# Antibody mutations against an Actinomyces DUF3459 domain-containing protein

The target, a DUF3459 domain-containing protein from Actinomyces: MLPYYRRLIALRKELPVISRGAYAPYLMEHEDVLAYIREHEGSRLLVLCSFSARDAEVPVPEDFITARILVGNYDGNDSSRSPGESPAVADRLEEGVLRLRSYEAIALLA

The starting antibody Fv, numbered sequentially along its heavy (H:) and light (L:) chains: VH: EVQLVESGGGLVQPGGSLRLSCAASEFTNKSPYQSWVRQAPGKGLEWVSVIYHKGLAKYADSVKGRFTISRDNSKNTLYLQMNSLRAEDTGVYYCARKDRRQYQYWGQGTLVTVSS VL: DIQMTQSPSSLSASVGDRVTITCQASQDIIIFLNWYQQKPGKAPKLLIFDASNRQTGVPSRFSASGSGTDFTFTISSLQPEDIATYYCHQGFIYKNTFGQGTRLEIK

Structure prediction before any mutation:
Amino acid sequence: MLPYYRRLIALRKELPVISRGAYAPYLMEHEDVLAYIREHEGSRLLVLCSFSARDAEVPVPEDFITARILVGNYDGNDSSRSPGESPAVADRLEEGVLRLRSYEAIALLA
Amino acid sequence: EVQLVESGGGLVQPGGSLRLSCAASEFTNKSPYQSWVRQAPGKGLEWVSVIYHKGLAKYADSVKGRFTISRDNSKNTLYLQMNSLRAEDTGVYYCARKDRRQYQYWGQGTLVTVSS
Amino acid sequence: DIQMTQSPSSLSASVGDRVTITCQASQDIIIFLNWYQQKPGKAPKLLIFDASNRQTGVPSRFSASGSGTDFTFTISSLQPEDIATYYCHQGFIYKNTFGQGTRLEIK
């Protein structure tokens, strides 16, 4: 089953920030999390990937605090999603910090 | 250029309430994060509250539960409802607008004095 | 919460002097530090954003650098109109915090 890849391909075709956005690293010194930002014509994408078996806490920059969760590898476990809406990252933040689950990969769109 | 003008400051007793207003000179999507920042007499700057373009509001711990930020986009006006005021809330209250991570536009400030 | 510590708290310098102010964050804020000038009785004014970028209209004698936790603000040749209090500010997380300020006087 490839629903995750199908979703990624569809999003890449529809959102120029995914395919053409300017790249900037984020959290370069974090030992367990790969993170980066892409920006295209006012749209911003934040990608966070944990390579830890343990939970990892990462700060979310203020300009992403209102972001939608565009895609994540735990999507099937997220029951808070409204029909037809991407979930808000704010629902997962505690004091501006996101707790990434084991090996969680997530993309935020602002 | 956005100009910001605060009003509603004054003298109030502890436990009292005030509502601050901040009128913007024009509607703009520039610097969309609308904020309150205060300064006690002779002290530094302290962030108080922010409201984002989707209506999500955040507060400093010192004011959480007592202060409410809101806005009326049809009037280009930002509000701060301050309840259960304490002496330590005394200061000049600035409205400010943020572009991404920095405060580009500031009002002149309005003085709030909480004293018996 | 991210604490911002400025040094010095105050300083006195002569016209033409090079002035340096430092700011230290209690945790990594990358480059998301800003500098403001506040003249007596006035609102703060943005001078430097994202560690090193001068805001439009700010004289070239103002500069800044740094990343991570350690940041520096410099006035290359102090002018009489630069009497003010200077603040660093992290705009990285939503609980924004400011340094305690550096009061600059002309001796």

Every structure and every effect on binding described here was computed, not measured.

## Round 1: L:Y94V

L:Y94, in CDR-L3, lay against the target's E62, I65, E95 and G96 and hydrogen-bonded to E95. Replacing it with valine brought a predicted loss. The variant could not be placed reliably, perhaps because valine lacks both the ring's reach and its hydroxyl.

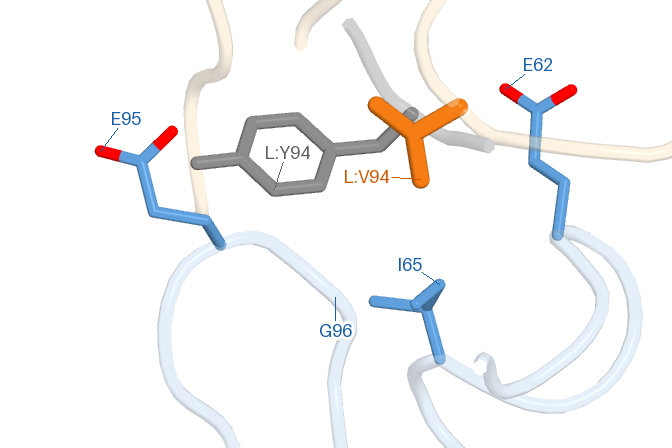
L:Y94V beside E62, I65, E95 and G96, with the old side chain gray, the new one orange and target residues blue. These views use one predicted model apiece and draw its polar contacts as dashes; the text counts only contacts that most of the models share.

## Round 2: L:Y94R

The same tyrosine, between the target's E62 and E95, became arginine. This too was a predicted loss, with no dependable pose. A positive charge might seem suited to these glutamates, but apparently could not replace the aromatic ring.

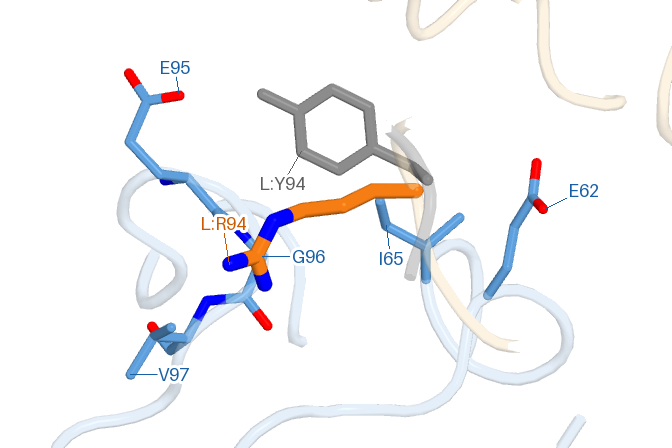
L:Y94R, laid onto the earlier pose, near E62, I65, E95 and G96.

## Round 3: L:F32Y and L:F92Y

L:F32 in CDR-L1 had no steady contact. L:F92 in CDR-L3 rested against the target's Y26, P59 and P61, and its backbone hydrogen-bonded to that of E62. Turning both into tyrosine gave a predicted gain and a new baseline.

L:Y92 kept the backbone bond and the packing with Y26 and P61, and added a hydrogen bond to Y26, while L:Y32 grazed I37. The new bond is a plausible cause, though neither mutation was tested alone.

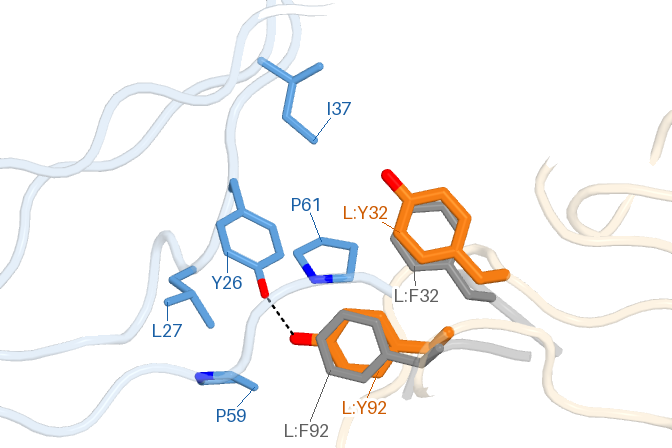
L:F92Y and L:F32Y with Y26, L27, I37, P59 and P61.

## Round 4: H:Y52D and H:H53Y

In CDR-H2, H:Y52 hydrogen-bonded to the target's E62 and packed against E62, I65 and T66, while H:H53 brushed T66. The pair of mutations produced a large predicted loss and left the pose uncertain. Aspartate would remove the ring and set a negative charge beside E62, although the bulkier H:Y53 may also have contributed.

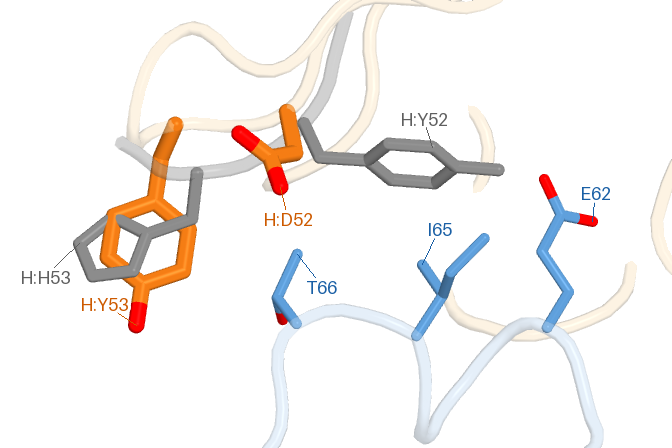
H:Y52D and H:H53Y, laid onto the earlier pose, near E62, I65 and T66.

## Round 5: L:I93Y and L:Y94R

L:I93 in CDR-L3 only skimmed the target's E62, whereas L:Y94 spanned E62, I65, E95 and G96. A large predicted loss followed, without a credible pose. Arginine had already been unfavorable alone, and a tyrosine next door evidently did not rescue it.

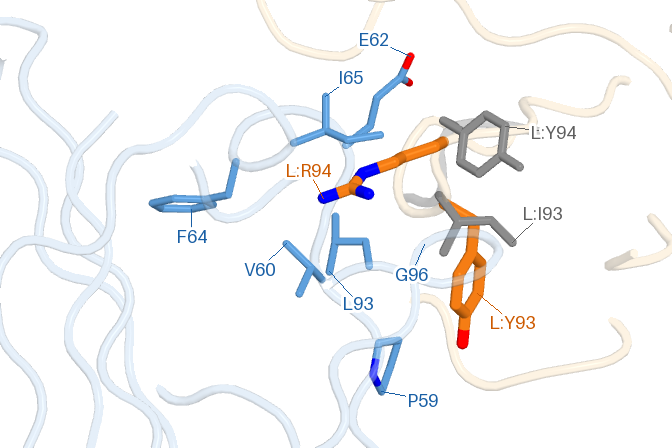
L:I93Y and L:Y94R, laid onto the earlier pose, near P59, E62, I65 and G96.

## Round 6: H:L56V and L:G91L

H:L56 in CDR-H2 lightly touched the target's I65, T66 and A90, and L:G91 in CDR-L3 grazed E62. Despite these faint contacts, the predicted loss was large. No reliable complex emerged. Leucine may have crowded the space glycine left or altered the loop's shape, but the valine's share is unknown.

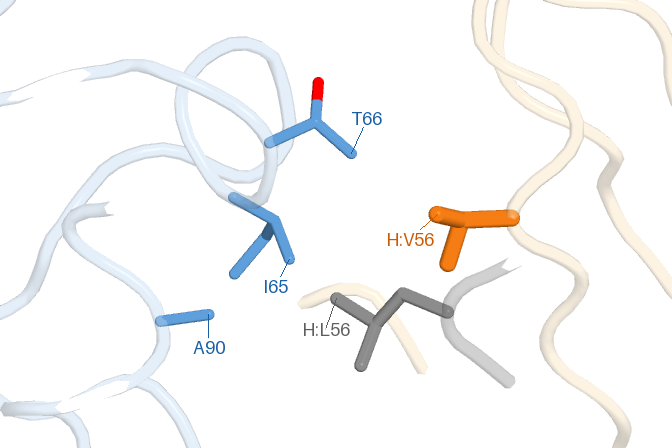
H:L56V with I65, T66 and A90.

## Round 7: L:Y94V

Valine again replaced the tyrosine bonded to the target's E95, now in the baseline containing L:Y32 and L:Y92. This time the predicted loss was large, and the pose again unresolved. Those tyrosines apparently did not make L:Y94 dispensable.

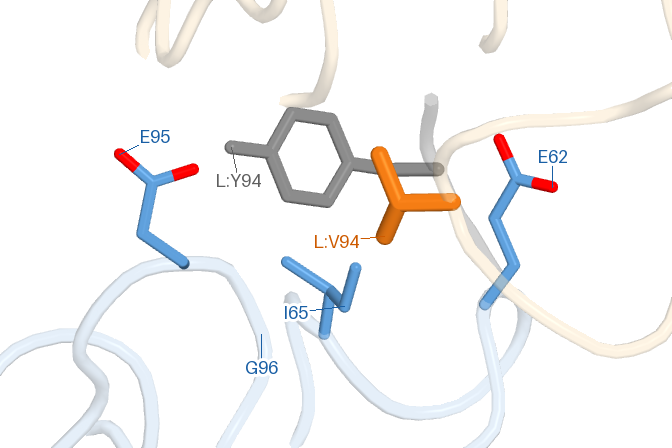
L:Y94V with E62, I65, E95 and G96.

## Round 8: L:I30V and L:Y94P

L:I30 in CDR-L1 leaned on the target's Y26, and L:Y94 covered the patch around E62 and E95. Their replacement ended in a large predicted loss, with no trustworthy placement. Proline removes the ring and constrains the backbone, making it the likelier cause, though valine could also have loosened the contact with Y26.

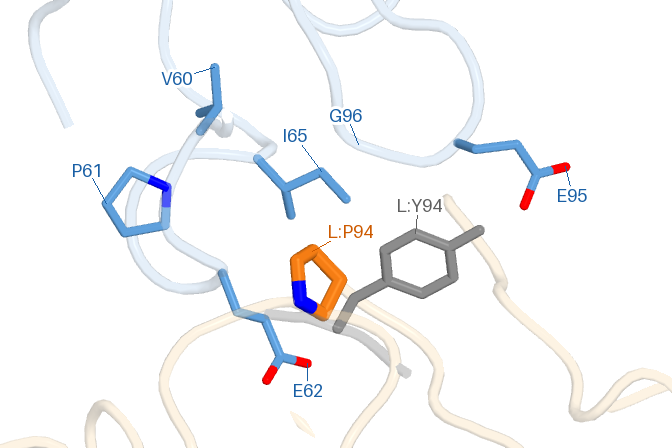
L:Y94P, laid onto the earlier pose, near P61, E62, I65, E95 and G96.

## Round 9: L:G91I and L:N96R

Both CDR-L3 residues faced the target's E62, L:G91 marginally and L:N96 through a hydrogen bond. The outcome was a large predicted loss. Arginine could in principle pair with E62, but the model found no convincing arrangement, possibly because the larger side chains overfilled the space around it.

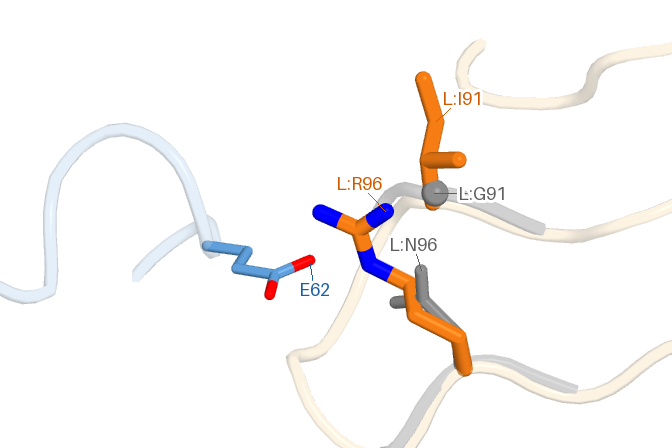
L:G91I and L:N96R, laid onto the earlier pose, near E62.

## Round 10: L:D28S and L:I93T

L:D28 in CDR-L1 sat near the like-charged target residue E29, and L:I93 had a glancing contact with E62. Together the mutations caused a large predicted loss and an indeterminate pose. The old contacts do not explain this, since removing a repulsion would ordinarily help.

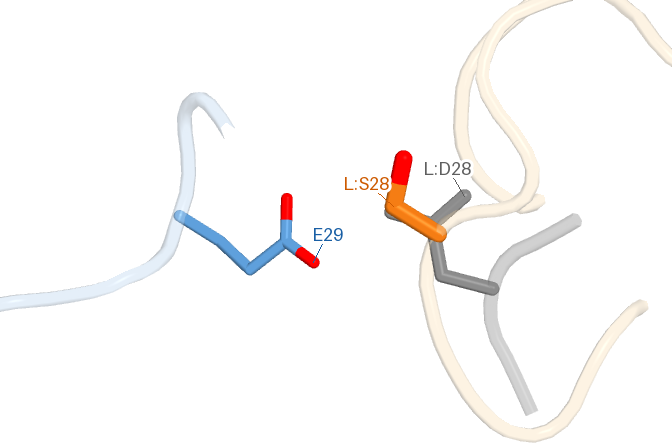
L:D28S beside E29.

## Round 11: H:K54N and L:S52T

In the baseline, H:K54 of CDR-H2 lay near the target's positively charged R68, while L:S52 of CDR-L2 made no lasting contact. This pair yielded a predicted gain and was carried forward.

H:N54 settled against T66, and L:T52 stayed clear of the target. Elsewhere, H:Y33 gained packing with E62, H:H53 with T66, and H:R100 formed a salt bridge to D63, while L:Y94 lost its packing with I65. Relief of charge repulsion may have let the heavy chain sit closer, but the asparagine's effect was not isolated.

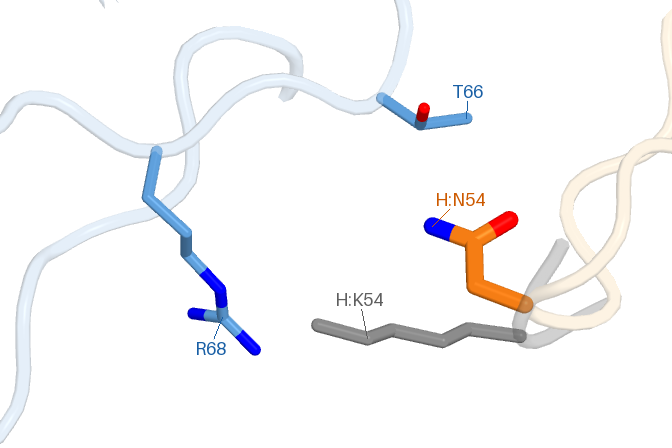
H:K54N with T66 and R68.

## Round 12: H:R100G and L:I93L

H:R100 in CDR-H3 formed salt bridges with the target's E39 and D63, though it also lay near the like-charged R44. L:I93 brushed P59 and E62. The prediction was essentially unchanged, and the baseline stayed.

Glycine retained only a faint contact with D63, and leucine additionally grazed V60. Either both mutations mattered little or their effects cancelled.

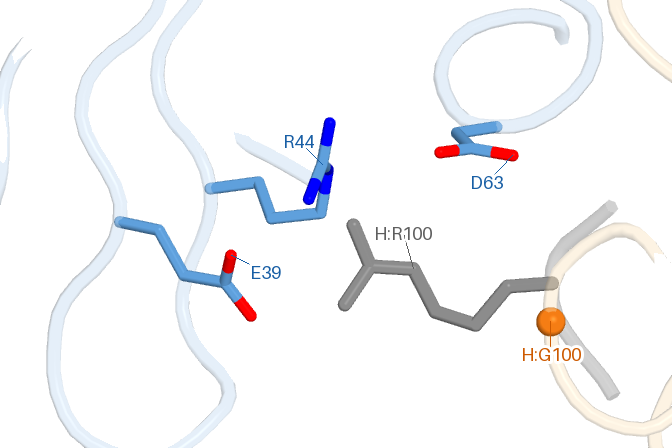
H:R100G with E39, R44 and D63.

## Round 13: H:R101G and L:Y94P

H:R101 in CDR-H3 was salt-bridged to the target's D63, and L:Y94 rested on E62, E95 and G96. Changing both led to a large predicted loss, with no well-defined complex. Given the earlier results for L:Y94, this said little about the arginine's own value.

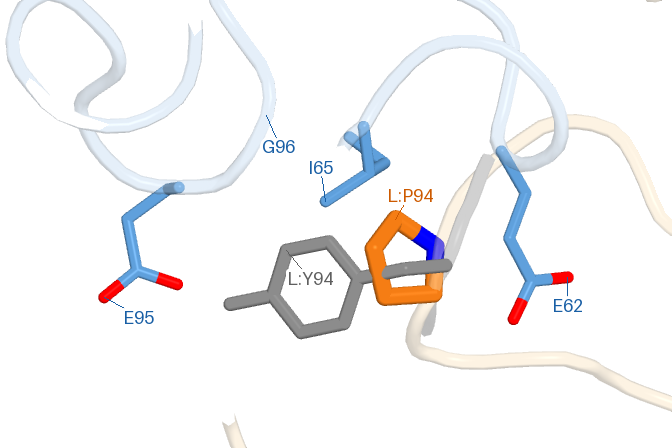
L:Y94P with E62, I65, E95 and G96.

## Round 14: H:L56W and L:Y92V

H:L56 packed against the target's I65. L:Y92 covered Y26, P59 and P61, with hydrogen bonds to Y26 and the E62 backbone. The variant showed a large predicted loss and could not be positioned with confidence. Valine may have been too short to cover that surface, tryptophan too bulky beside I65, or both.

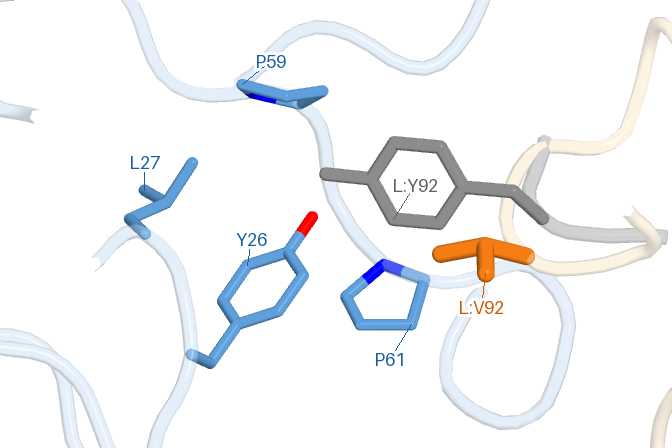
L:Y92V with Y26, L27, P59 and P61.

## Round 15: H:Y33R and L:Y92W

H:Y33 in CDR-H1 lay against the target's E62, and L:Y92 was hydrogen-bonded to Y26. The result was a predicted loss.

H:R33 kept the E62 contact and formed a salt bridge to D63, but approached R44. L:W92 packed against Y26, I37 and P61 and kept the backbone bond, while L:Y94 regained I65. Repulsion from R44 or the missing hydrogen bond to Y26 may have outweighed the additions.

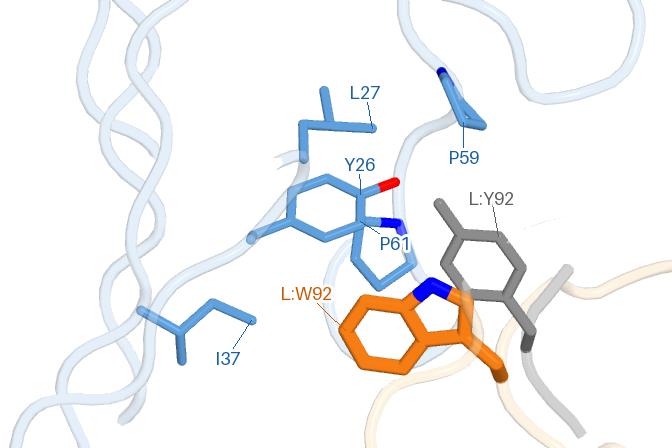
L:Y92W with Y26, L27, I37, P59 and P61.

## Round 16: H:R100Q and L:D28S

H:R100 bridged the target's E39 and D63 near R44, and L:D28 lay near E29. Neutralizing both gave a predicted loss. Glutamine merely skimmed D63, and serine made no steady contact. The salt bridges may have been worth more than the repulsions removed, although L:D28S, also present in round 10, could have been costly itself.

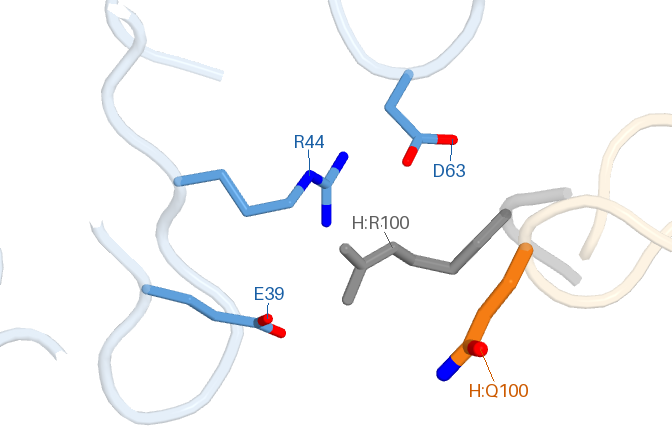
H:R100Q with E39, R44 and D63.

## Round 17: L:I93L

L:I93, in light contact with the target's P59 and E62, became leucine with no accompanying mutation. A predicted gain made this the new baseline.

Leucine also brushed V60, a difference too small to explain the result, though its branching may suit the loop better. In hindsight, this gain probably masked a cost of H:R100G in round 12.

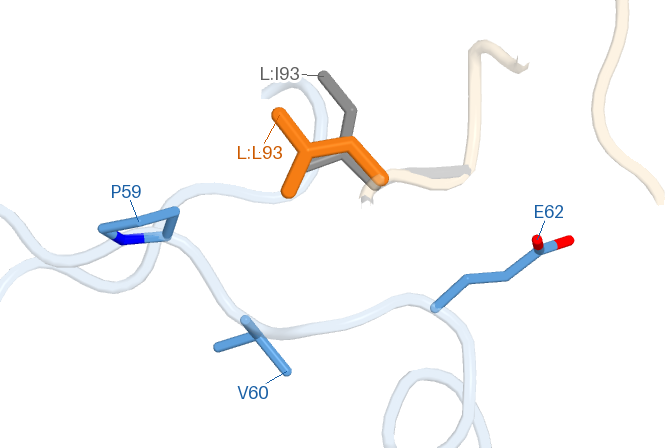
L:I93L with P59, V60 and E62.

## Round 18: H:L56R and L:I31F

H:L56 rested against the target's I65, while L:I31 in CDR-L1 had no stable contact. Mutating them resulted in a predicted loss.

H:R56 reached A90 and formed a salt bridge to D91, and L:F31 met A24. H:R101 gained a bridge to E39 but neared R44. The bridges from H:R100 to D63 and L:K95 to E95 disappeared, as did a repulsion between H:D61 and E95. Peripheral contacts seem to have come at the expense of central ones.

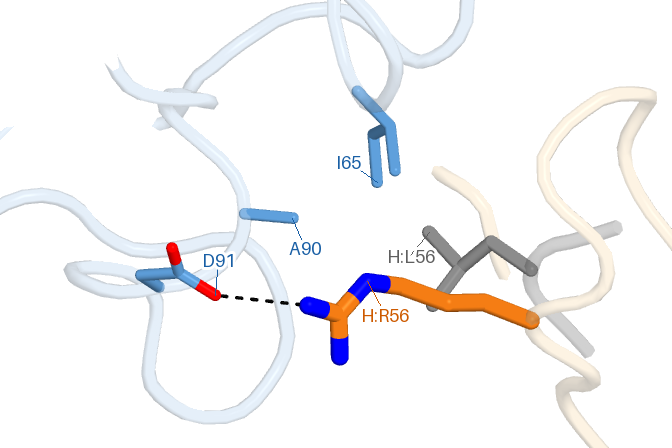
H:L56R with I65, A90 and D91.

## The final design

The best design came from round 17 and carried H:K54N, L:F32Y, L:S52T, L:F92Y and L:I93L. It represented a large predicted gain over the start, with a moderately confident interface.

Its sequence: VH: EVQLVESGGGLVQPGGSLRLSCAASEFTNKSPYQSWVRQAPGKGLEWVSVIYHNGLAKYADSVKGRFTISRDNSKNTLYLQMNSLRAEDTGVYYCARKDRRQYQYWGQGTLVTVSS VL: DIQMTQSPSSLSASVGDRVTITCQASQDIIIYLNWYQQKPGKAPKLLIFDATNRQTGVPSRFSASGSGTDFTFTISSLQPEDIATYYCHQGYLYKNTFGQGTRLEIK

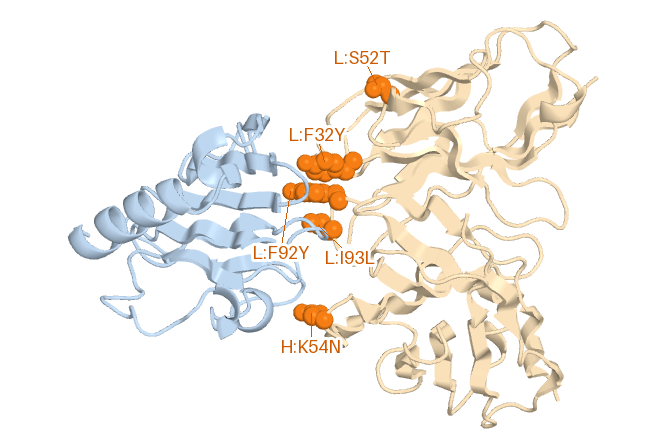
The final complex, with the target pale blue, the binder pale orange and side chains differing from the start as orange spheres.

## What the target wants

The predictions favored a close fit around the target loop bearing E62. That glutamate was held by hydrogen bonds from H:Y52, L:N96 and the L:Y92 backbone, and by a salt bridge from H:K98. Basic side chains met the neighboring acids: H:R100 at E39 and D63, H:R101 at D63, and L:K95 and the framework residue H:K64 at E95.

The clearest preference was for tyrosine at L:94, where every replacement came with a predicted loss. Leucine was favored over isoleucine at L:93. Evidence from paired mutations also supported tyrosine at H:52 and L:92, neutral asparagine at H:54 and leucine at H:56 against I65.

The predictions argued against removing the interface's aromatic rings and, less directly, against bulk at L:91 or L:96, an acid beside E62, and further positive charge near R44 or R68. New contacts did not by themselves bring a predicted gain, whereas conservative mutations that preserved the core fared best.